The target is a bacterial plasmid stabilization protein, or possibly one domain of it; proteins with this name are often the toxin halves of toxin-antitoxin pairs. The binder is a nanobody of 118 residues. Every structure and every effect on binding described here was computed with a model rather than measured, so whether any of these designs really binds is unknown.

Target sequence: MPAYKVSITSAAERDIDESVKYICRDNTAAADKWLREILDRIAFLEKFPARAPRIPEFSAVGEDYRHLVFRNHRIVFRIKGKAVIVMRVVHSARLLELDEHRE

Starting nanobody: QVQLVESGGGLVQAGGSLRLSCAASGSTSSIYSTGWYRQAPGKQRDFLAVIFRGGNTNYADSVKGRFTISRDNAKNTAYLQMNSLKVEDTAVYYCAAQVLSSKRSRYWGQGTQVTVSS

Co-folded model of the target and the binder:
Amino acid sequence: MPAYKVSITSAAERDIDESVKYICRDNTAAADKWLREILDRIAFLEKFPARAPRIPEFSAVGEDYRHLVFRNHRIVFRIKGKAVIVMRVVHSARLLELDEHRE
Amino acid sequence: QVQLVESGGGLVQAGGSLRLSCAASGSTSSIYSTGWYRQAPGKQRDFLAVIFRGGNTNYADSVKGRFTISRDNAKNTAYLQMNSLKVEDTAVYYCAAQVLSSKRSRYWGQGTQVTVSS
């Protein structure tokens, strides 16, 4: 089974750091657990990323955007060939703007 | 891939101090947190302290006030400053990192022995 190469944008890295800071305001042990679990979910995308639902409004011609919801957050990623690129990690209720992930 | 190597362990008298180091190599820009744990013979591995890449820290109650975790990003090294050591602090000390990786999210060092004598 071909493995995908998983990478992350600067925007998604900042999203993770922001979420850790936010959770730490209330409970640093919870932030540690959340971080471990989020990173595990991202790492798992190397195996079956196409099982995640597509995001039709952002899937322009040639772009395959998908998301996972986990722990009240959305992991937004795209699939290109054998690469998975994590674009954002945002709170589930947050309005998504993909241009913030450029870098 | 991330590799972690602990150092700074050894024999110290009760009441003394010791600083442990956890040097990281490889894809170190992918590290999101570094933590310290310990395991005494016959016991489970216990959490001690964690530092997140944003600077926030957390400590187990048993070491709060005596142990301080810190990090030097230029050296890719985390530290555990241990003060007011007690015989019950005797254990193998491990560092661990939470990492964005295609294989796994957590990497462990090999451990360093700390022995506190009365």

Both chains are numbered sequentially from their first residue. The site lies mostly on target helices, with one strand residue, I8, at its edge. It is a mixed surface: greasy side chains such as I16, V20, L35, L39 and I42 sit among acids (E13, D17, D32, D40, E46) and bases (R14, K21, R36). In the starting nanobody, Y32 of CDR1 lay against target I16, L35 and L39. In CDR2, F52 covered V20, C24, A31, D32 and L35, R53 formed a salt bridge with D17, and N58 hydrogen-bonded to T28. In CDR3, L100 sat among I8, L39 and I42, S105 hydrogen-bonded to D40, and R106 lay near the like-charged R36. This nanobody was the first template.

The first design changed G to R at position 54, in CDR2. The edit was predicted to be damaging, and the template stayed as it was. G54 had made no steady contact with the target; R54 formed a salt bridge with target E13 and a hydrogen bond to S10, but also came close to the positive R14. The pose shifted, and F52 lost its contact with V20. The new arginine gained a partner of opposite charge, so its own contacts do not explain the poorer prediction.

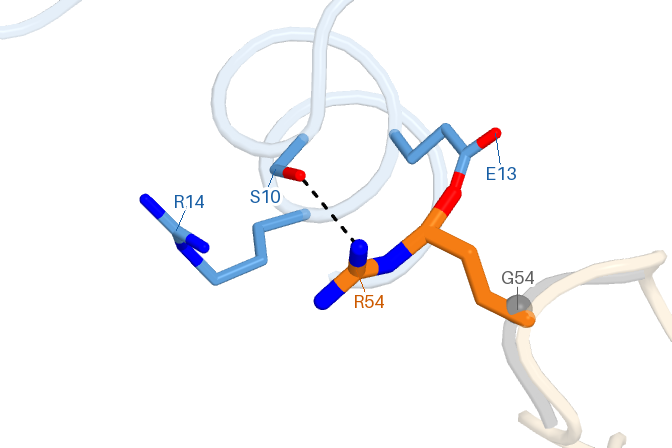
G to R at position 54, with the old residue in gray, the new one in orange and target residues S10, E13 and R14 in blue; the old binder is laid onto the new pose. Here and below, any dashes link polar atoms that lie close in one sampled model; the description keeps to bonds found in a majority of the models.

Next came S to T at position 101, in CDR3. This was a poorer predicted binder than the template, which was kept. Both the serine and the threonine only grazed target A43. The one listed change was next door, where L100 no longer touched L39; losing that greasy contact may have contributed, but the evidence is thin.

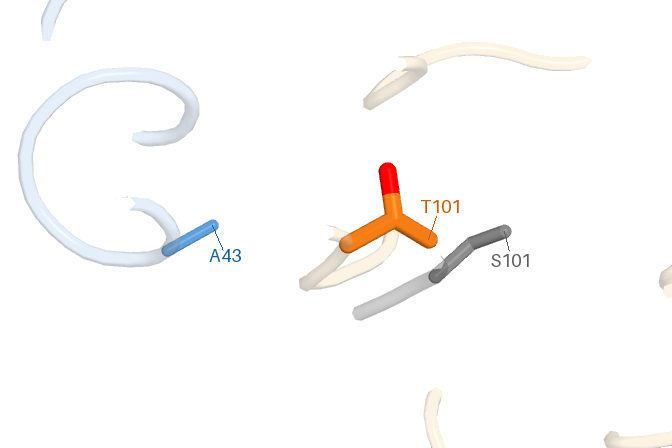
S to T at position 101 beside target residue A43, with the old binder laid onto the new pose.

The following design put W in place of N at position 56, in CDR2. Predicted affinity was lower, and the edit was dropped. N56 had rested on target C24, whereas W56 lay against K21. Around it, the salt bridge from R53 moved from D17 to E13, Y32 lost I16, and S105 lost L39. The tryptophan's much greater bulk may have disturbed these neighbors.

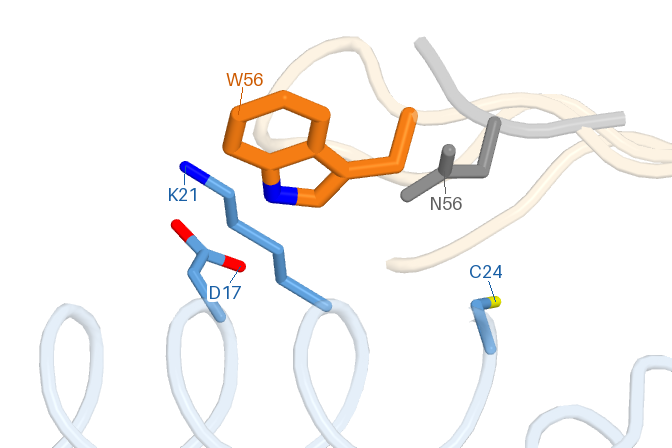
N to W at position 56, shown with target residues D17, K21 and C24.

Position 58, also in CDR2, then went from N to I. The edit was predicted to diminish binding, and the template again stood. N58 had hydrogen-bonded to target T28; I58 could not, and touched V20 and C24 instead. The pose shifted as well, with F52 leaving C24 and Y32 leaving I16 and L35. In this setting, the greasy contact may not have repaid the lost hydrogen bond and the rearrangement.

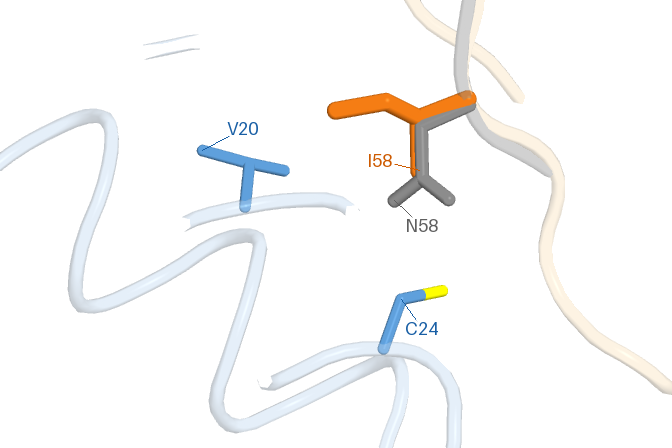
N to I at position 58, shown with target residues V20 and C24, the old binder laid onto the new pose.

In CDR3, S was changed to K at position 102. The result was a poorer predicted binder, and it was not carried forward. S102 had only brushed target A43 and E46, while K102 lay firmly against E46, an acid that should suit a positive side chain. Yet the pose shifted, R53 lost its salt bridge with D17, and N56 lost C24. Those losses may have outweighed the local gain.

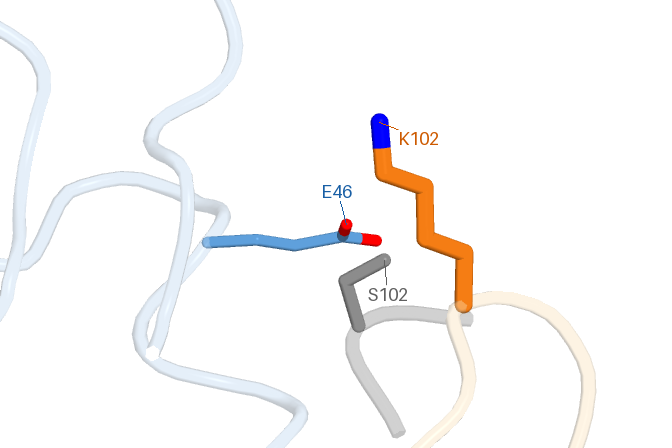
S to K at position 102 beside target residue E46.

The next design replaced F with L at position 52, in CDR2. It was predicted to boost binding and became the new template. F52 had spread over target V20, C24, A31, D32 and L35; the smaller L52 kept L35 and added D17. The pose shifted: Y32 moved from I16 and L35 to I8 and E13, Y37 gained a hydrogen bond to D32, and R53 gave up its salt bridge with D17. The leucine touched fewer residues than the phenylalanine, so contact count does not explain the gain; a smaller side chain may simply have suited the new arrangement.

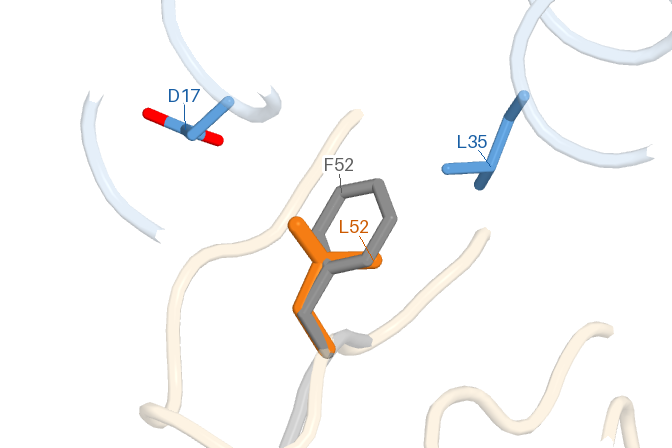
F to L at position 52, shown with target residues D17 and L35, the old binder laid onto the new pose.

On that template, three edits were made together: N to V at position 56 in CDR2, and Q to H at position 98 and S to A at position 102 in CDR3. The trio was predicted to be advantageous and was carried forward. V56 kept the contact with target D17 and added K21. H98 kept hydrogen bonds to the backbone of R36 and to D40, and now also lay against R36. A102 lost the serine side chain's hydrogen bond to E46 but kept the one made by its own backbone. L100 gained I42 and A43. The extra greasy contact around L100 may have helped, but nothing here separates the three edits.

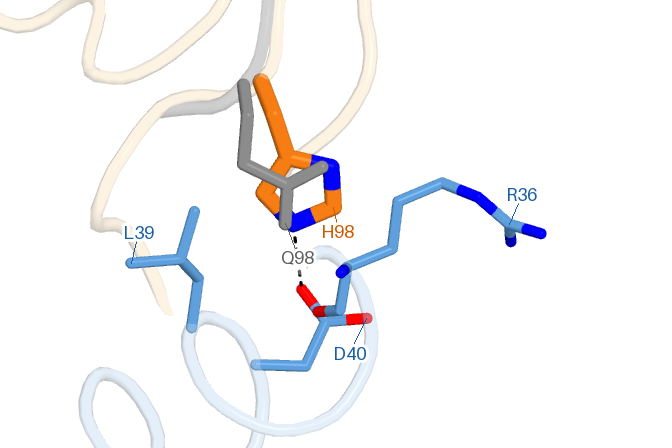
Q to H at position 98, shown with target residues R36, L39 and D40.

Another trio, all in CDR2, followed: G to I at position 54, V to Q at position 56 and N to R at position 58. Predicted affinity was far lower, and the template was retained. I54 rested on the charged target residue E13, and Q56 lost the contact with K21. R58 gave up the hydrogen bond to the backbone of T28 and came close to K21. Two positive charges near each other are unfavorable, which may be part of the problem, though the edits were not tested apart.

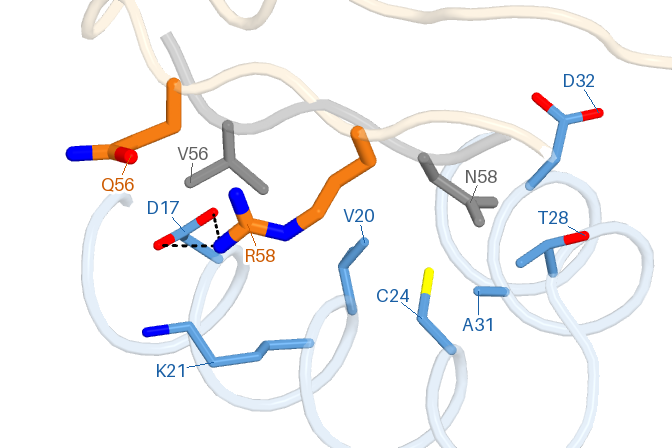
V to Q at position 56 and N to R at position 58, shown with target residues D17, V20, K21, C24, T28, A31 and D32.

G to R at position 54 was then tried again, now on the improved template. This time it was a better predicted binder and became the new template. G54 had barely met target D17; R54 formed a salt bridge with it and also lay against E13 and R14. L52 lost its own contact with D17. The attraction to D17 plausibly helped. On the starting nanobody the same arginine had paired with E13 instead, so its value appears to depend on the surrounding pose.

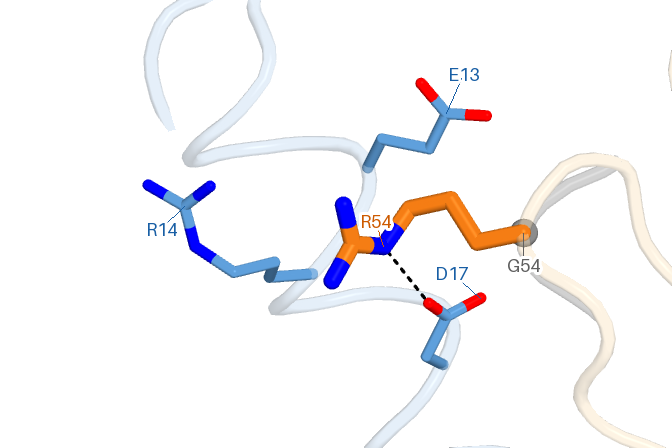
G to R at position 54 on the later template, shown with target residues E13, R14 and D17.

The next design combined S to L at position 33 in CDR1, L to V at position 52 in CDR2 and R to D at position 106 in CDR3. Together they were predicted to be severely damaging, so none was kept. L33 gained target L35 and L39, and D106 turned a like-charge clash with R36 into a salt bridge. Against that, V52 barely reached L35, V56 lost K21, and N58 lost both its hydrogen bond and its contact with T28. The weakened CDR2 contacts may account for some of the loss, but the edits cannot be ranked.

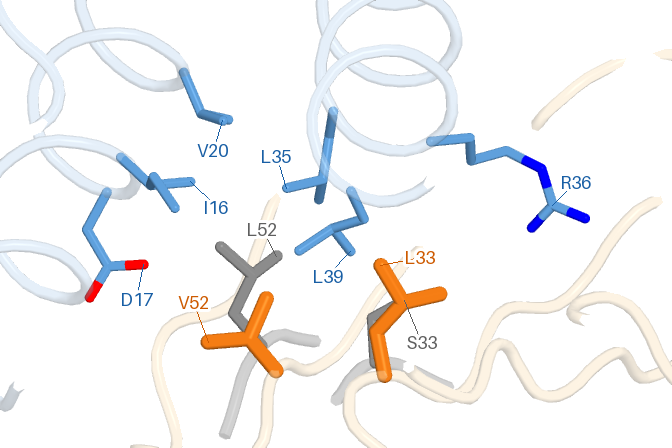
S to L at position 33 and L to V at position 52, shown with target residues I16, D17, V20, L35, R36 and L39.

Three more edits came as a set: Y to N at position 32 in CDR1, with L to R at position 100 and S to I at position 105 in CDR3. The set was a far poorer predicted binder, and the template did not change. Before the edits, Y32 touched target I8, E13 and L39, L100 nestled among I8, L39, I42 and A43, and S105 hydrogen-bonded to D40. The model could not place the altered binder reliably, so its new contacts cannot be read. Putting a charge into the greasy surroundings of L100 is a likely contributor, not a proven one.

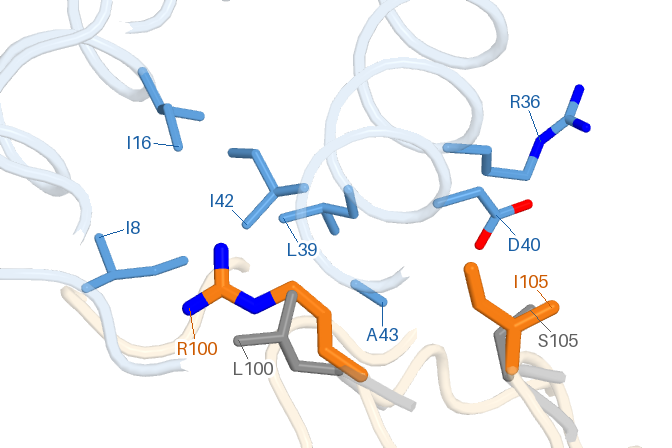
L to R at position 100 and S to I at position 105, shown with target residues I8, I16, R36, L39, D40, I42 and A43, the variant laid onto the earlier design's pose.

A to H at position 102, in CDR3, came next. It was predicted to be tolerated, with no real change in affinity, so the template stayed. A102 had touched target F44; H102 reached A43, E46 and K47 instead. One modest set of contacts seems to have replaced another.

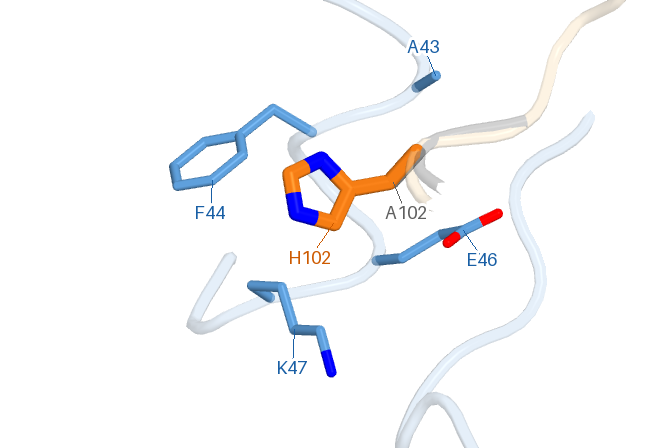
A to H at position 102, shown with target residues A43, F44, E46 and K47.

At position 58, N was exchanged for M. Predicted affinity was essentially unchanged, and the asparagine remained. M58 gave up the hydrogen bond to the backbone of target T28 but covered V20, C24, A31 and D32, while the backbone of Y59 formed a hydrogen bond to T28. Greasy contact may have offset the polar contact that was lost.

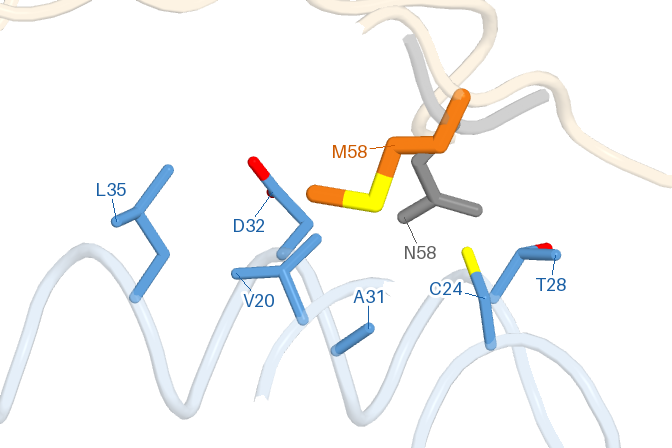
N to M at position 58, shown with target residues V20, C24, T28, A31, D32 and L35.

A to S at position 102 returned the residue found in the starting nanobody. The swap was predicted to be neutral, and alanine was kept. S102 exchanged contact with target F44 for hydrogen bonds to E46, from both its backbone and its side chain. Those extra polar contacts brought no predicted benefit, perhaps because the contact with F44 was lost.

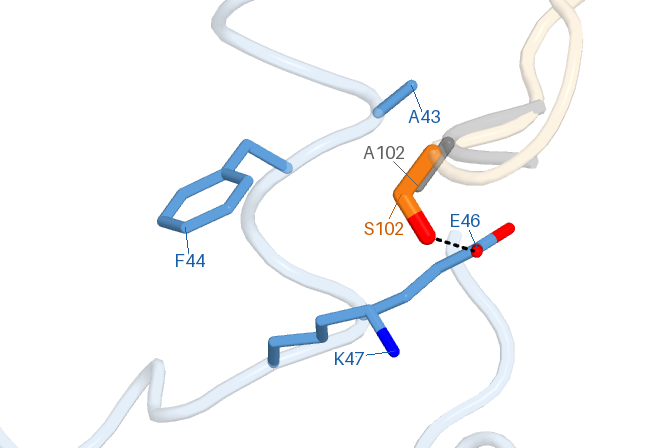
A to S at position 102, shown with target residues A43, F44, E46 and K47.

N to I at position 58 was also revisited, on the later template. Here it was predicted to bind about as well as the template, which was left alone. I58 again lost the hydrogen bond to target T28 and settled against V20 and C24, this time with A31 as well. No wider rearrangement accompanied it, which may be why it fared less badly than on the starting nanobody.

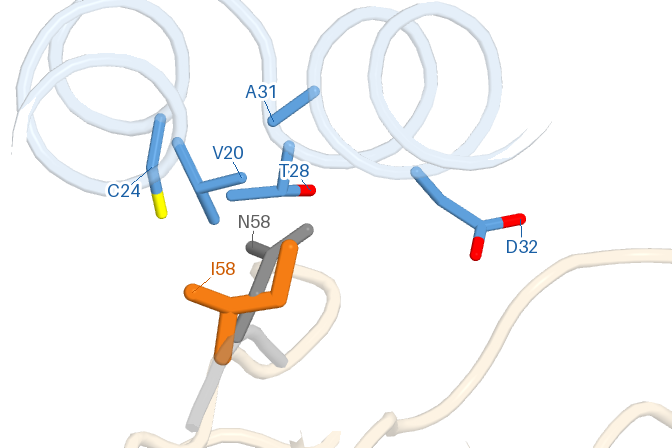
N to I at position 58 on the later template, shown with target residues V20, C24, T28, A31 and D32.

In CDR1, Y was changed to L at position 32. The edit was predicted to leave binding much as it was, and tyrosine stayed. L32 kept target L39 but lost I8 and E13; elsewhere L52 regained D17 and F47 lost T28. Contact with L39 needs a greasy surface more than an aromatic ring, which fits the small effect.

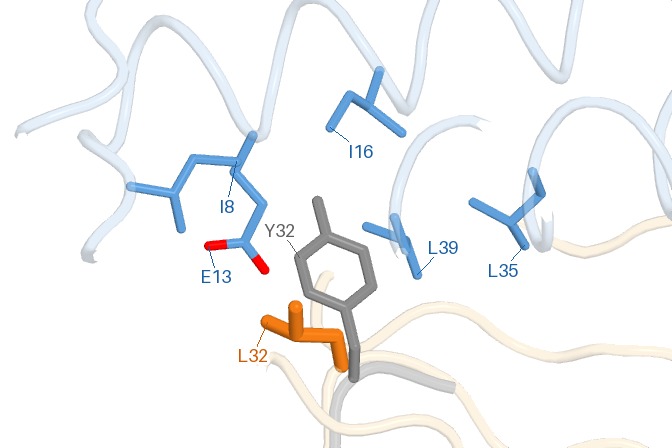
Y to L at position 32, shown with target residues I8, E13, I16, L35 and L39.

The last design joined R to K at position 54 and Y to F at position 59, both in CDR2, with S to T at position 105 in CDR3. The combination was predicted to diminish binding and was set aside. K54 moved the salt bridge from target D17 to E13 and lost contact with R14 and D17. F59, like Y59, barely met T28, and T105 kept the hydrogen bond to D40. The narrower reach of K54 is the clearest loss, though the edits were not separated.

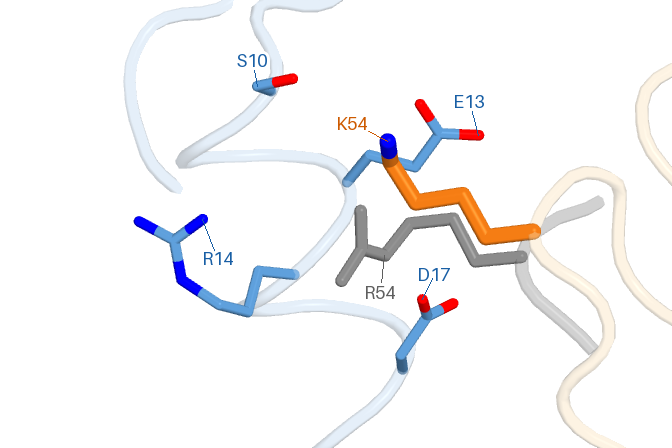
R to K at position 54, shown with target residues S10, E13, R14 and D17.

The best design overall was therefore the template that had gained R54. It differs from the starting nanobody by F to L at 52, G to R at 54, N to V at 56, Q to H at 98 and S to A at 102, and its predicted affinity is far higher.

Final nanobody: QVQLVESGGGLVQAGGSLRLSCAASGSTSSIYSTGWYRQAPGKQRDFLAVILRRGVTNYADSVKGRFTISRDNAKNTAYLQMNSLKVEDTAVYYCAAHVLSAKRSRYWGQGTQVTVSS

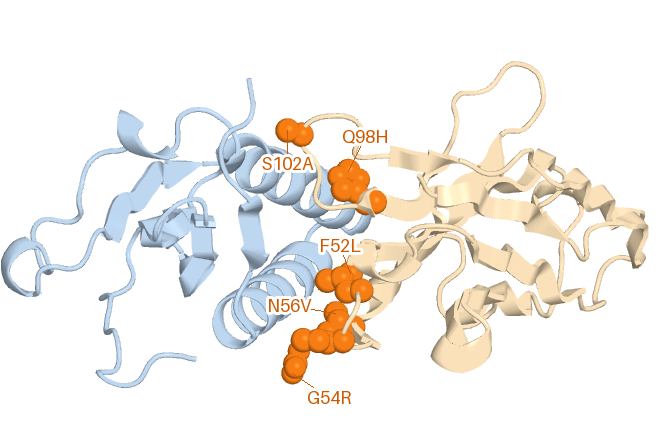
The whole final complex, with the target in pale blue, the binder in pale orange and the side chains that differ from the start as orange spheres.

For this target, the predictions favor a greasy center with charges matched around it. Binder position 100 sits among I8, L39, I42 and A43 and appears to want a hydrophobic side chain such as leucine; arginine there failed badly, but only alongside two other edits. Position 32 also meets L39, and tyrosine and leucine served equally well. At position 52, leucine was favored over the larger phenylalanine, while valine lost contact in a combination that fared far worse.

Position 54 suits arginine when the pose lets it pair with D17; the same residue was unfavorable on the starting nanobody, and lysine looked weaker within a combination. Position 58 is more forgiving: on the later template, a hydrogen bond to T28 or greasy contact with V20 and C24 worked about equally. A positive charge there, close to K21, is best avoided, although that evidence comes from a group of edits. Position 102 accepted alanine, serine or histidine alike on the later template, whereas lysine was unfavorable on the starting one.

Valine at 56 and histidine at 98 came in with a successful group, so their separate worth is unknown; tryptophan at 56 was unfavorable on the starting nanobody. At position 105, a small polar side chain keeps the hydrogen bond to D40. R106 still faces the like-charged R36, but the one attempt to reverse its charge was bundled with other edits, so that question stays open. Above all, a new salt bridge is predicted to pay only when the contacts around it survive.